Side-chain replacements in a minibinder against a PadR domain protein

The target is the transcription regulator PadR N-terminal domain-containing protein.

Target sequence: MGNSKLYRGSLHTIILKLLEEHGKMYGYEITQKVKEITKGELNITEGALYPALHKLEAEELLDVEIAKVENRLRKYYKLTEKGSIETESKLKELEEYIRNMHTLVNAKWSI

Starting minibinder: ESKAERRAKKLAKLMDKYGFEFDIEIEQESENKYFIKVIGLFNGKLVLDVYFQGNVNDPKFDEFFDKLKKEIKEIKERQ

Predicted structure:
């Protein structure tokens, strides 16, 4: 209910941050990690996830690696060098946004 | 690298080329006997959920991969 519209503008940043922290990940793994970190309050659908991954790949921020791990051949996503630089920039922007919103919510008006 | 692994890697590269997400399980049960499961998603929708179990020298082994290759191309063409 309250999480889908609020996080929509941050989905790319969330993906980039996870890949920075955890290295290469396959798509389902990304959805599960977000759910774990947010204690189930943020559930990224496959219909939202894969278009975002494809857009980030098209922008050359992600690479794809096909790899076999524990008898499973999967499509893994990882940051490019450009993607790592962009992640740092986007995290700074998000932090500024959060700080500004915190200020606005707690603002007091003098009359 | 086994014949099963080689065919599965070729399939994975084709699926990636056509924009599929996938998970391919390859389990060796004995010297020439394998279990191979293919899960494929296209545009976020499950479109492939099939398996092969048996000897890699059985004609059905090659048929499994050839049929999948054809189906992947047909799914792409319909989009």
């Amino acid at each position: 209910m309250g999480n889908s519209k609020l996080y929509r503008g941050s989905l790319h940043t969330i993906i980039l941050k996870l890949l920075e922290e955890h290295g290469k990940m396959y798509g389902y793994e990304i959805t599960q990690k977000v759910k774990e970190i947010t204690k189930g309050e943020l559930n990224i659908t496959e219909g939202a996830l894969y278009p975002a991954l494809h857009k980030l790949e098209a922008e050359e921020l992600l690479d794809v690696e096909i790899a076999k791990v524990e008898n499973r051949l999967r499509k893994y996503y990882k940051l490019t060098e450009k993607g790592s630089i962009e992640t740092e920039s986007k995290l700074k922007e998000l932090e500024e946004y959060i700080r500004n919103m915190h200020t606005l919510v707690n603002a007091k008006w003098s009359i | 690298e086994s014949k099963a692994e080689r065919r599965a890697k070729k399939l994975a590269k084709l699926m990636d080329k056509y924009g599929f997400e996938f998970d391919i399980e390859i389990e060796q049960e004995s010297e020439n006997k394998y279990f191979i499961k293919v899960i494929g998603l296209f545009n976020g929708k499950l479109v492939l959920d099939v398996y092969f179990q048996g000897n890699v020298n059985d004609p059905k082994f090659d048929e499994f991969f050839d049929k999948l290759k054809k189906e992947i191309k047909e799914i792409k063409e319909r989009q």

All structures and binding effects here are predictions from modeled interfaces, not measurements.

Phe22→Trp/Asp23→Leu likely disfavors complex formation strongly, and no reliable pose emerges. On the binder's first strand, Phe22 normally rests against target Ile66, Leu73, Arg74 and Lys75, while Asp23 forms salt bridges with target Arg72 and Arg74. Tryptophan may be too bulky and leucine cannot pair with arginine, so either could be responsible.

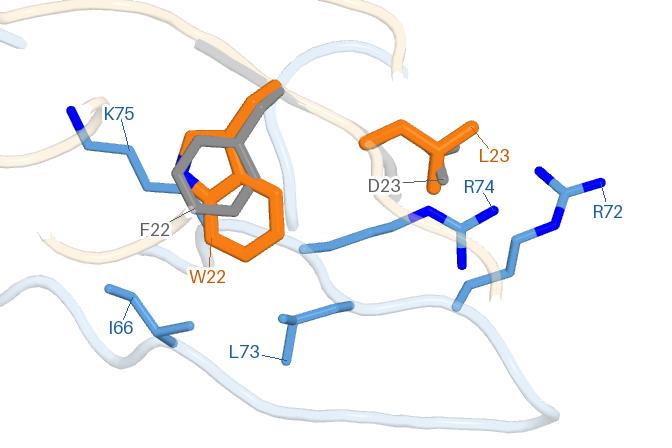
Phe22→Trp/Asp23→Leu overlaid on the earlier pose near target Ile66 and Arg72 to Lys75, with old side chains gray, new ones orange and target residues blue. The close-ups each come from a single predicted structure, whose polar contacts are dashed; only those that persist from model to model count as bonds in the text.

For Gly19→Gln/Ile26→Ser, predicted binding deteriorates relative to the working design, still the starting sequence. Gln19, in a loop, only grazes target His54 and Lys75, and Ser26 keeps the main-chain hydrogen bond to target Asn71. Binder Phe20, however, loses its backbone hydrogen bond to Lys75, perhaps because the loop needs glycine's flexibility.

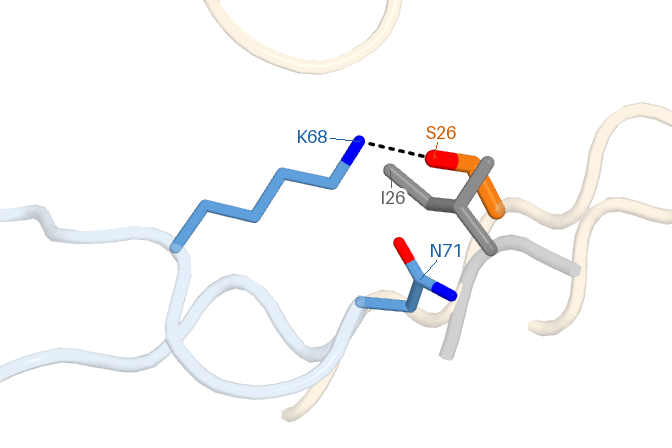
Ile26→Ser beside target Lys68 and Asn71.

If Glu5→Asp/Glu25→Val is introduced, the computed verdict for binding is impairment. Asp5, in the first helix, preserves the salt bridge to target Lys68. Val25, on the first strand, still touches target Arg72 but gives up its salt bridge, a possible cost that a new contact between binder Ile26 and Lys68 does not appear to repay.

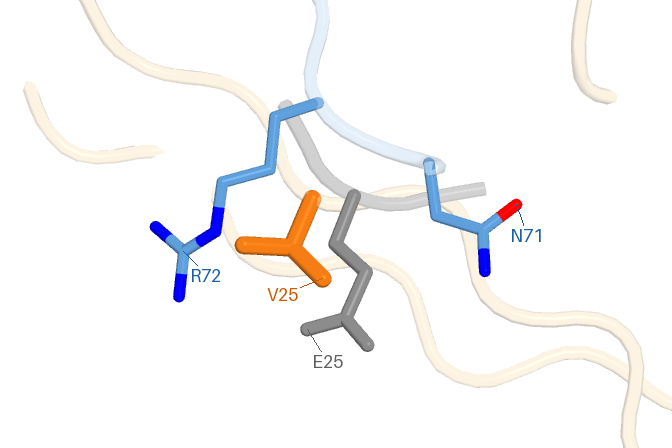
Glu25→Val beside target Asn71 and Arg72.

When Glu5→Ser/Glu25→Gln is modeled, the complex is greatly destabilized and its arrangement becomes uncertain. Both replacements are polar but neutral, so neither can maintain its salt bridge, to target Lys68 and Arg72 respectively. Losing both together may be too much.

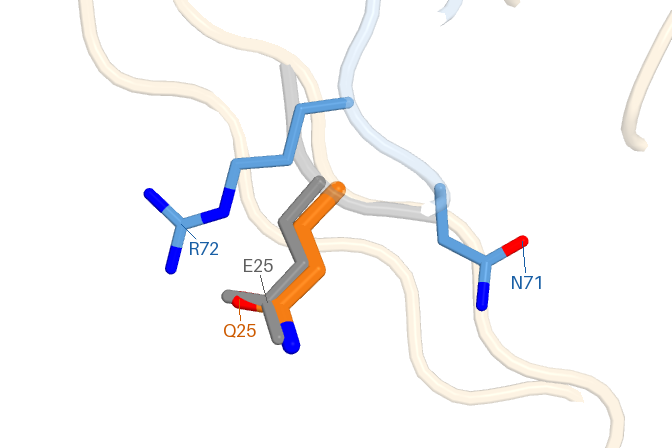
Glu25→Gln beside target Asn71 and Arg72.

With Asp23→Ser/Glu25→Asp, predicted binding comes out far weaker than for the working design, with no dependable pose. Serine removes the charge facing target Arg72 and Arg74, and the shorter acid at 25 may not reach Arg72 well enough to compensate.

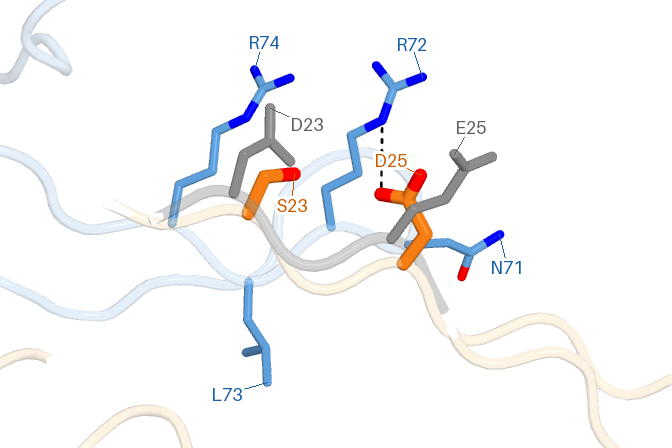
Asp23→Ser/Glu25→Asp beside target Asn71, Arg72, Leu73 and Arg74.

Ile26→His/Gly44→Leu likely disfavors complex formation severely, leaving the binder without a credible placement. Ile26 bonds to target Asn71 through its backbone, and histidine is less suited to a strand. Gly44 sits in a loop just brushing target Glu46 and Tyr50, where leucine could strain the turn.

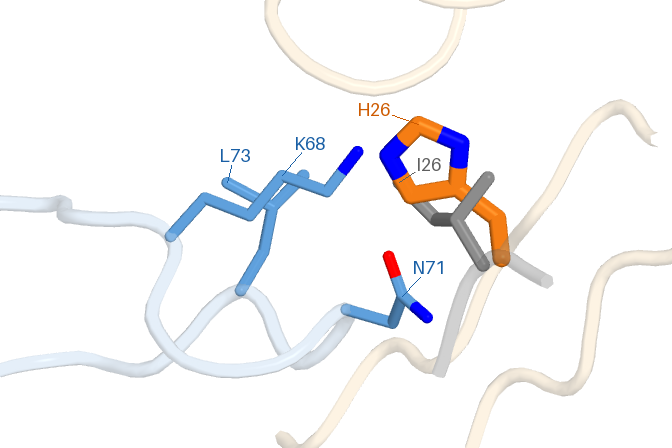
Ile26→His beside target Lys68, Asn71 and Leu73.

For Asp16→Met/Tyr18→Asp, predicted binding persists essentially unchanged, and the mutant is not kept. In the first helix, Met16 trades the salt bridge to target Lys75 for a backbone hydrogen bond and extends its packing from target Ile66 to Val64. Position 18 makes no lasting contact either way. Binder Lys17 gains a salt bridge to target Glu57, and Ile26 takes over from binder Ala12 and Ile24 against target Leu73. Gains and losses seem to cancel.

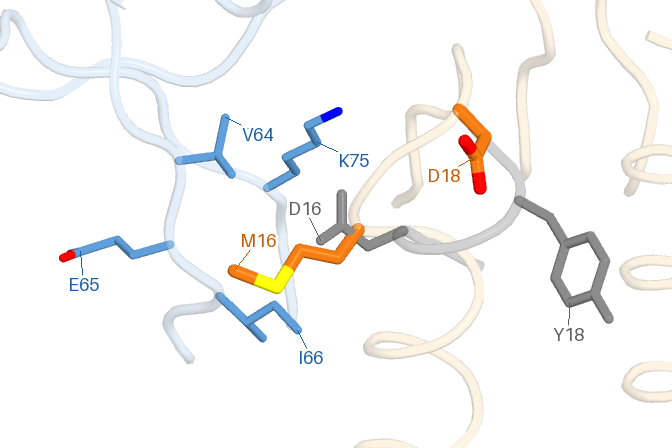
Asp16→Met/Tyr18→Asp with target Val64, Glu65, Ile66 and Lys75.

If Lys9→Arg/Glu25→Leu is introduced, the computed verdict is improved binding, and this mutant becomes the working design. Arg9, in the first helix, leans on target Leu73 as lysine did. Leu25 forfeits the salt bridge to target Arg72 but packs against both Arg72 and Asn71. Its greater reach may repay the lost charge where valine's did not, although the accompanying replacements differ.

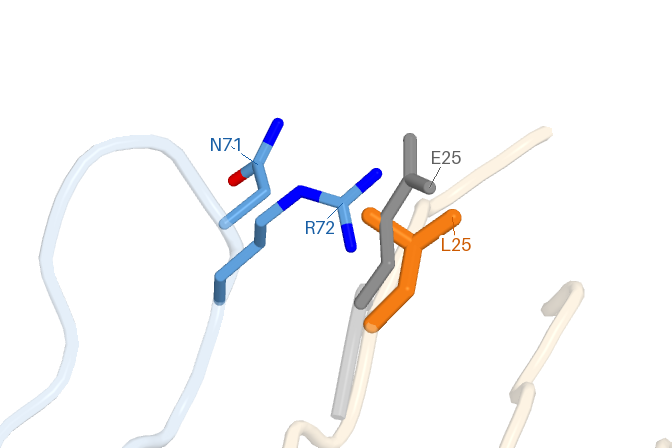
Glu25→Leu beside target Asn71 and Arg72.

When Ala8→Trp/Phe22→Leu is modeled, the complex is heavily destabilized and no trustworthy pose remains. Helical Ala8 lies just at the edge of target Leu73, where tryptophan may not fit. Leucine at 22 probably covers the surface from Ile66 to Lys75 less well than a flat ring.

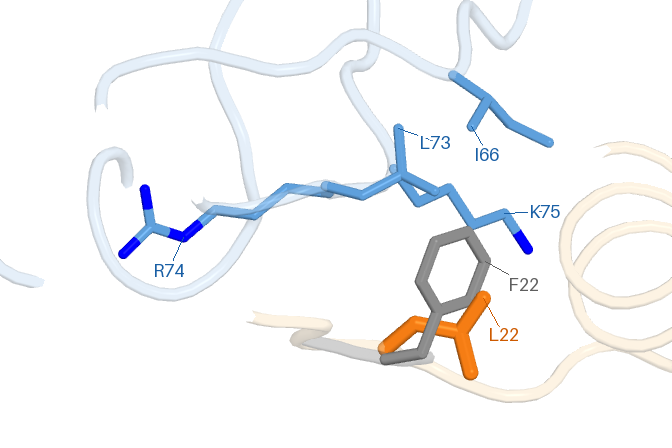
Phe22→Leu overlaid on the earlier pose, with target Ile66, Leu73, Arg74 and Lys75.

With Glu5→Thr/Phe22→Val, predicted binding comes out much weaker than for the working design, again without a settled pose. Threonine cannot form the salt bridge to target Lys68, and valine, though comfortable in a strand, is probably too small to fill phenylalanine's place.

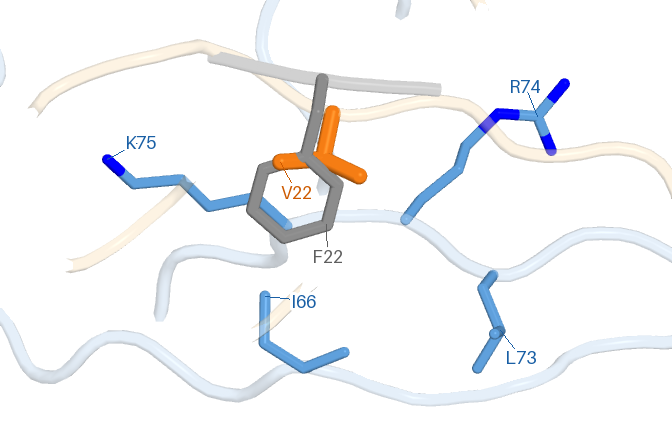
Phe22→Val beside target Ile66, Leu73, Arg74 and Lys75.

Glu27→Leu/Leu41→Arg likely leaves complex formation about unaffected and is not carried forward. Both original residues only skim the target. Leu27 now packs against target Asn71, and Arg41, on the second strand, forms a salt bridge with target Glu46. These peripheral contacts may be too exposed to add much.

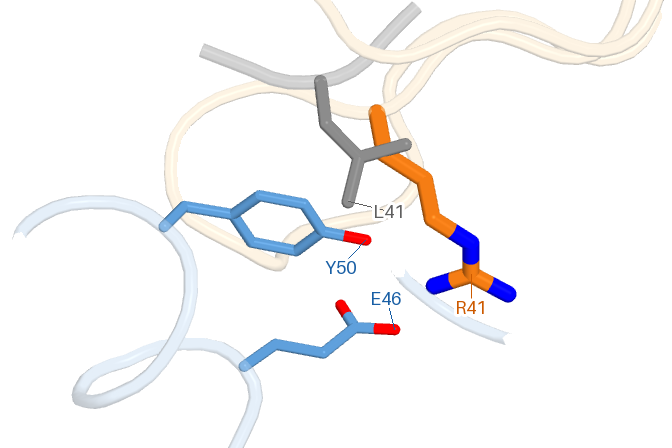
Leu41→Arg beside target Glu46 and Tyr50.

For Phe22→Asn/Asp23→Trp, predicted binding deteriorates sharply, and the binder has no convincing position. Asparagine puts a small polar group against target Ile66 and Leu73, while tryptophan removes the acid serving Arg72 and Arg74. Both seem poor chemical matches.

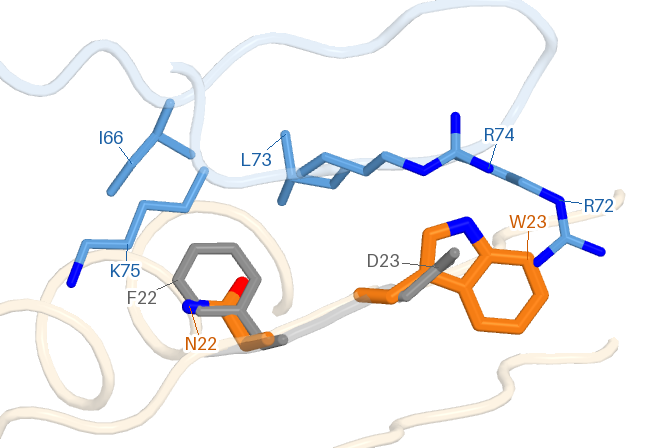
Phe22→Asn/Asp23→Trp overlaid on the earlier pose, with target Ile66 and Arg72 to Lys75.

If Phe20→Leu/Ile26→Pro is introduced, the computed verdict for binding is severe impairment. Leu20 retains the loop's backbone hydrogen bond to target Lys75. Pro26 still hydrogen-bonds to target Asn71, but no longer main chain to main chain, and binder Arg9 slips off target Leu73. Proline lacks an amide hydrogen and plausibly disrupts the strand pairing.

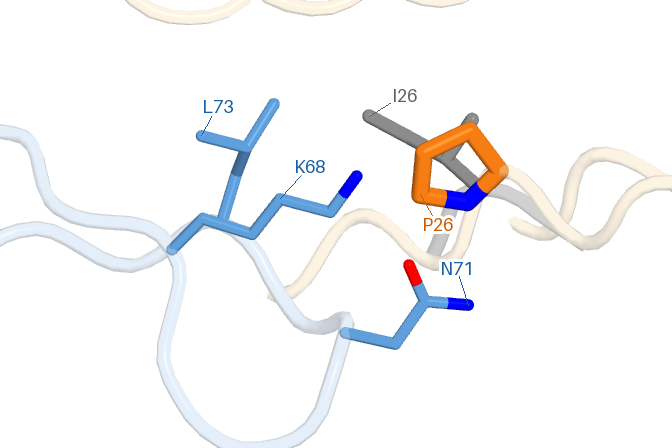
Ile26→Pro beside target Lys68, Asn71 and Leu73.

When Glu5→Val/Asp16→Phe is modeled, the complex is destabilized. Phe16 removes an acid lying close to target Glu57 and spreads across target Val64, Glu65, Ile66 and Lys75. However, the salt bridges from position 5 to Lys68 and from 16 to Lys75 both disappear, as does binder Phe20's hydrogen bond. These losses apparently outweigh the added packing.

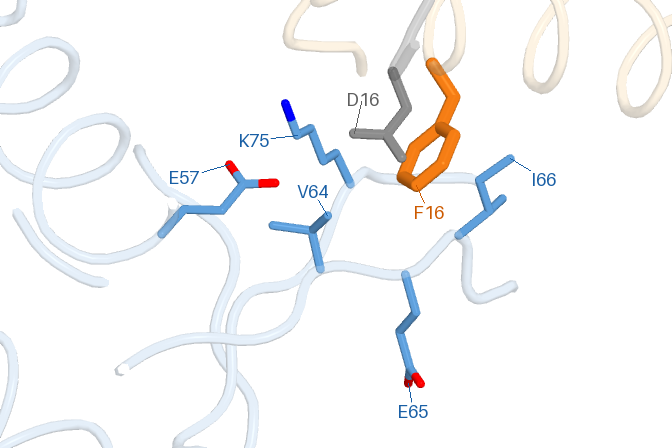
Asp16→Phe among target Glu57, Val64, Glu65, Ile66 and Lys75.

With Asp16→Val/Lys73→Arg, predicted binding comes out stronger than for the working design, and both replacements are adopted. Val16 gives up the salt bridge to target Lys75 but packs against Ile66 and Lys75, and removes the likely repulsion from Glu57. Binder Lys13 also settles onto Ile66. Binder position 73, in the second helix, has no persistent target contact, so compact Val16 is the likelier contributor, though it is not tested alone.

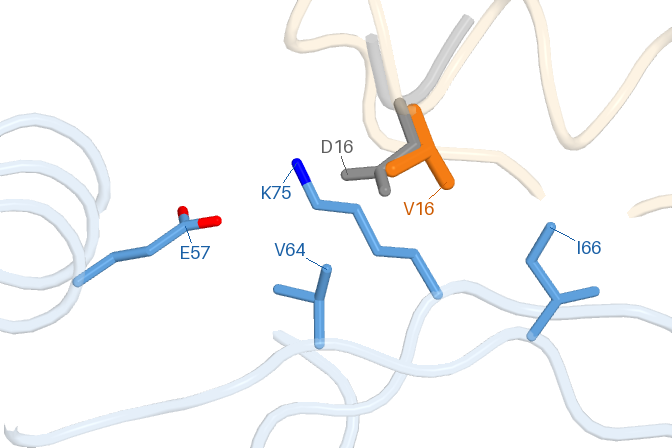
Asp16→Val among target Glu57, Val64, Ile66 and Lys75.

Asp23→Ser/Ile26→Leu likely disfavors complex formation strongly, and the binder adopts a different pose. Ser23 loses the salt bridges to target Arg72 and Arg74 and merely brushes Leu73. Leu26 keeps neither isoleucine's backbone bond to Asn71 nor its packing on Leu73. The strand seems to have lost its anchors.

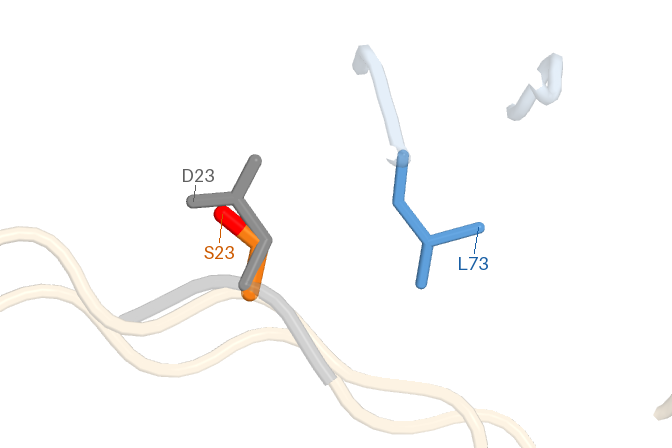
Asp23→Ser near target Leu73, with the old binder overlaid on the new pose.

For Arg9→Lys/Glu21→Asp, predicted binding improves, and both replacements are kept. The restored Lys9 hardly touches target Leu73. Asp21, on the first strand, no longer packs against target Lys75 but retains its salt bridge there, its packing on Tyr50 and Tyr77 and its hydrogen bond to Tyr77. It adds a hydrogen bond to target His54, suggesting that the shorter acid fits this polar site better.

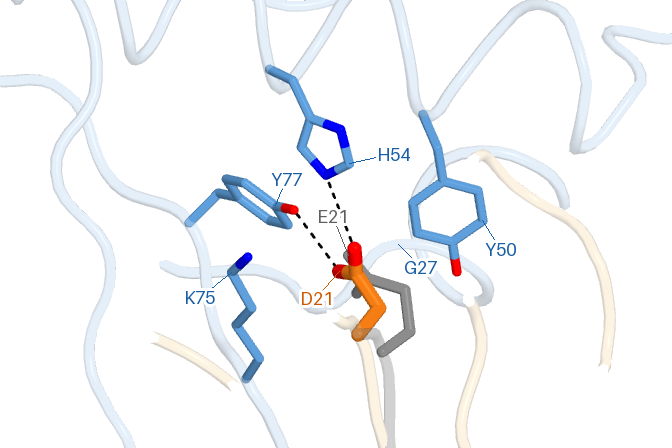
Glu21→Asp among target Gly27, Tyr50, His54, Lys75 and Tyr77.

This mutant is the best design overall. It differs from the start by Asp16→Val/Glu21→Asp/Glu25→Leu/Lys73→Arg and is predicted to bind far better, with a confidently modeled interface.

Final minibinder: ESKAERRAKKLAKLMVKYGFDFDILIEQESENKYFIKVIGLFNGKLVLDVYFQGNVNDPKFDEFFDKLKKEIREIKERQ

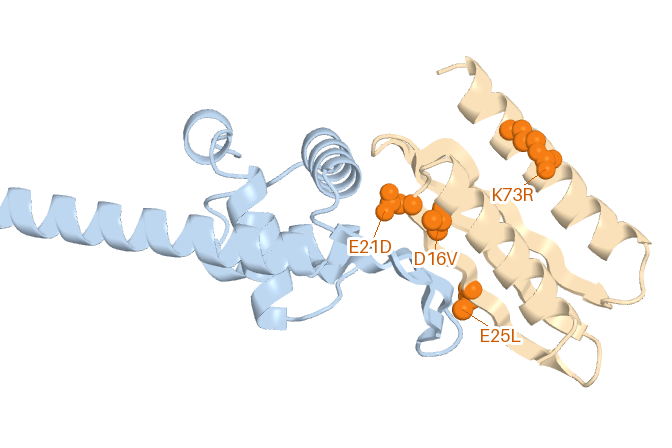
The final complex, with the target pale blue, the binder pale orange and side chains that differ from the start as orange spheres.

The predictions favor a binder strand that pairs with the target's edge, binder Ile24 bonding through its backbone to target Leu73 and Ile26 to Asn71. Along it, they favor aspartate at 21 for target His54, Lys75 and Tyr77, phenylalanine at 22 against Ile66 and Leu73, aspartate at 23 for Arg72 and Arg74, and leucine at 25 over Asn71 and Arg72. From the helix, they favor a compact hydrophobic residue at 16 against Ile66 and an acid at 5 for Lys68.

They argue against replacing binder Phe22, Asp23 or Ile26, putting proline in the pairing strand, or neutralizing Glu5, and show little return from extra peripheral contacts. Because every mutant carries paired replacements, these preferences for individual positions remain inferences.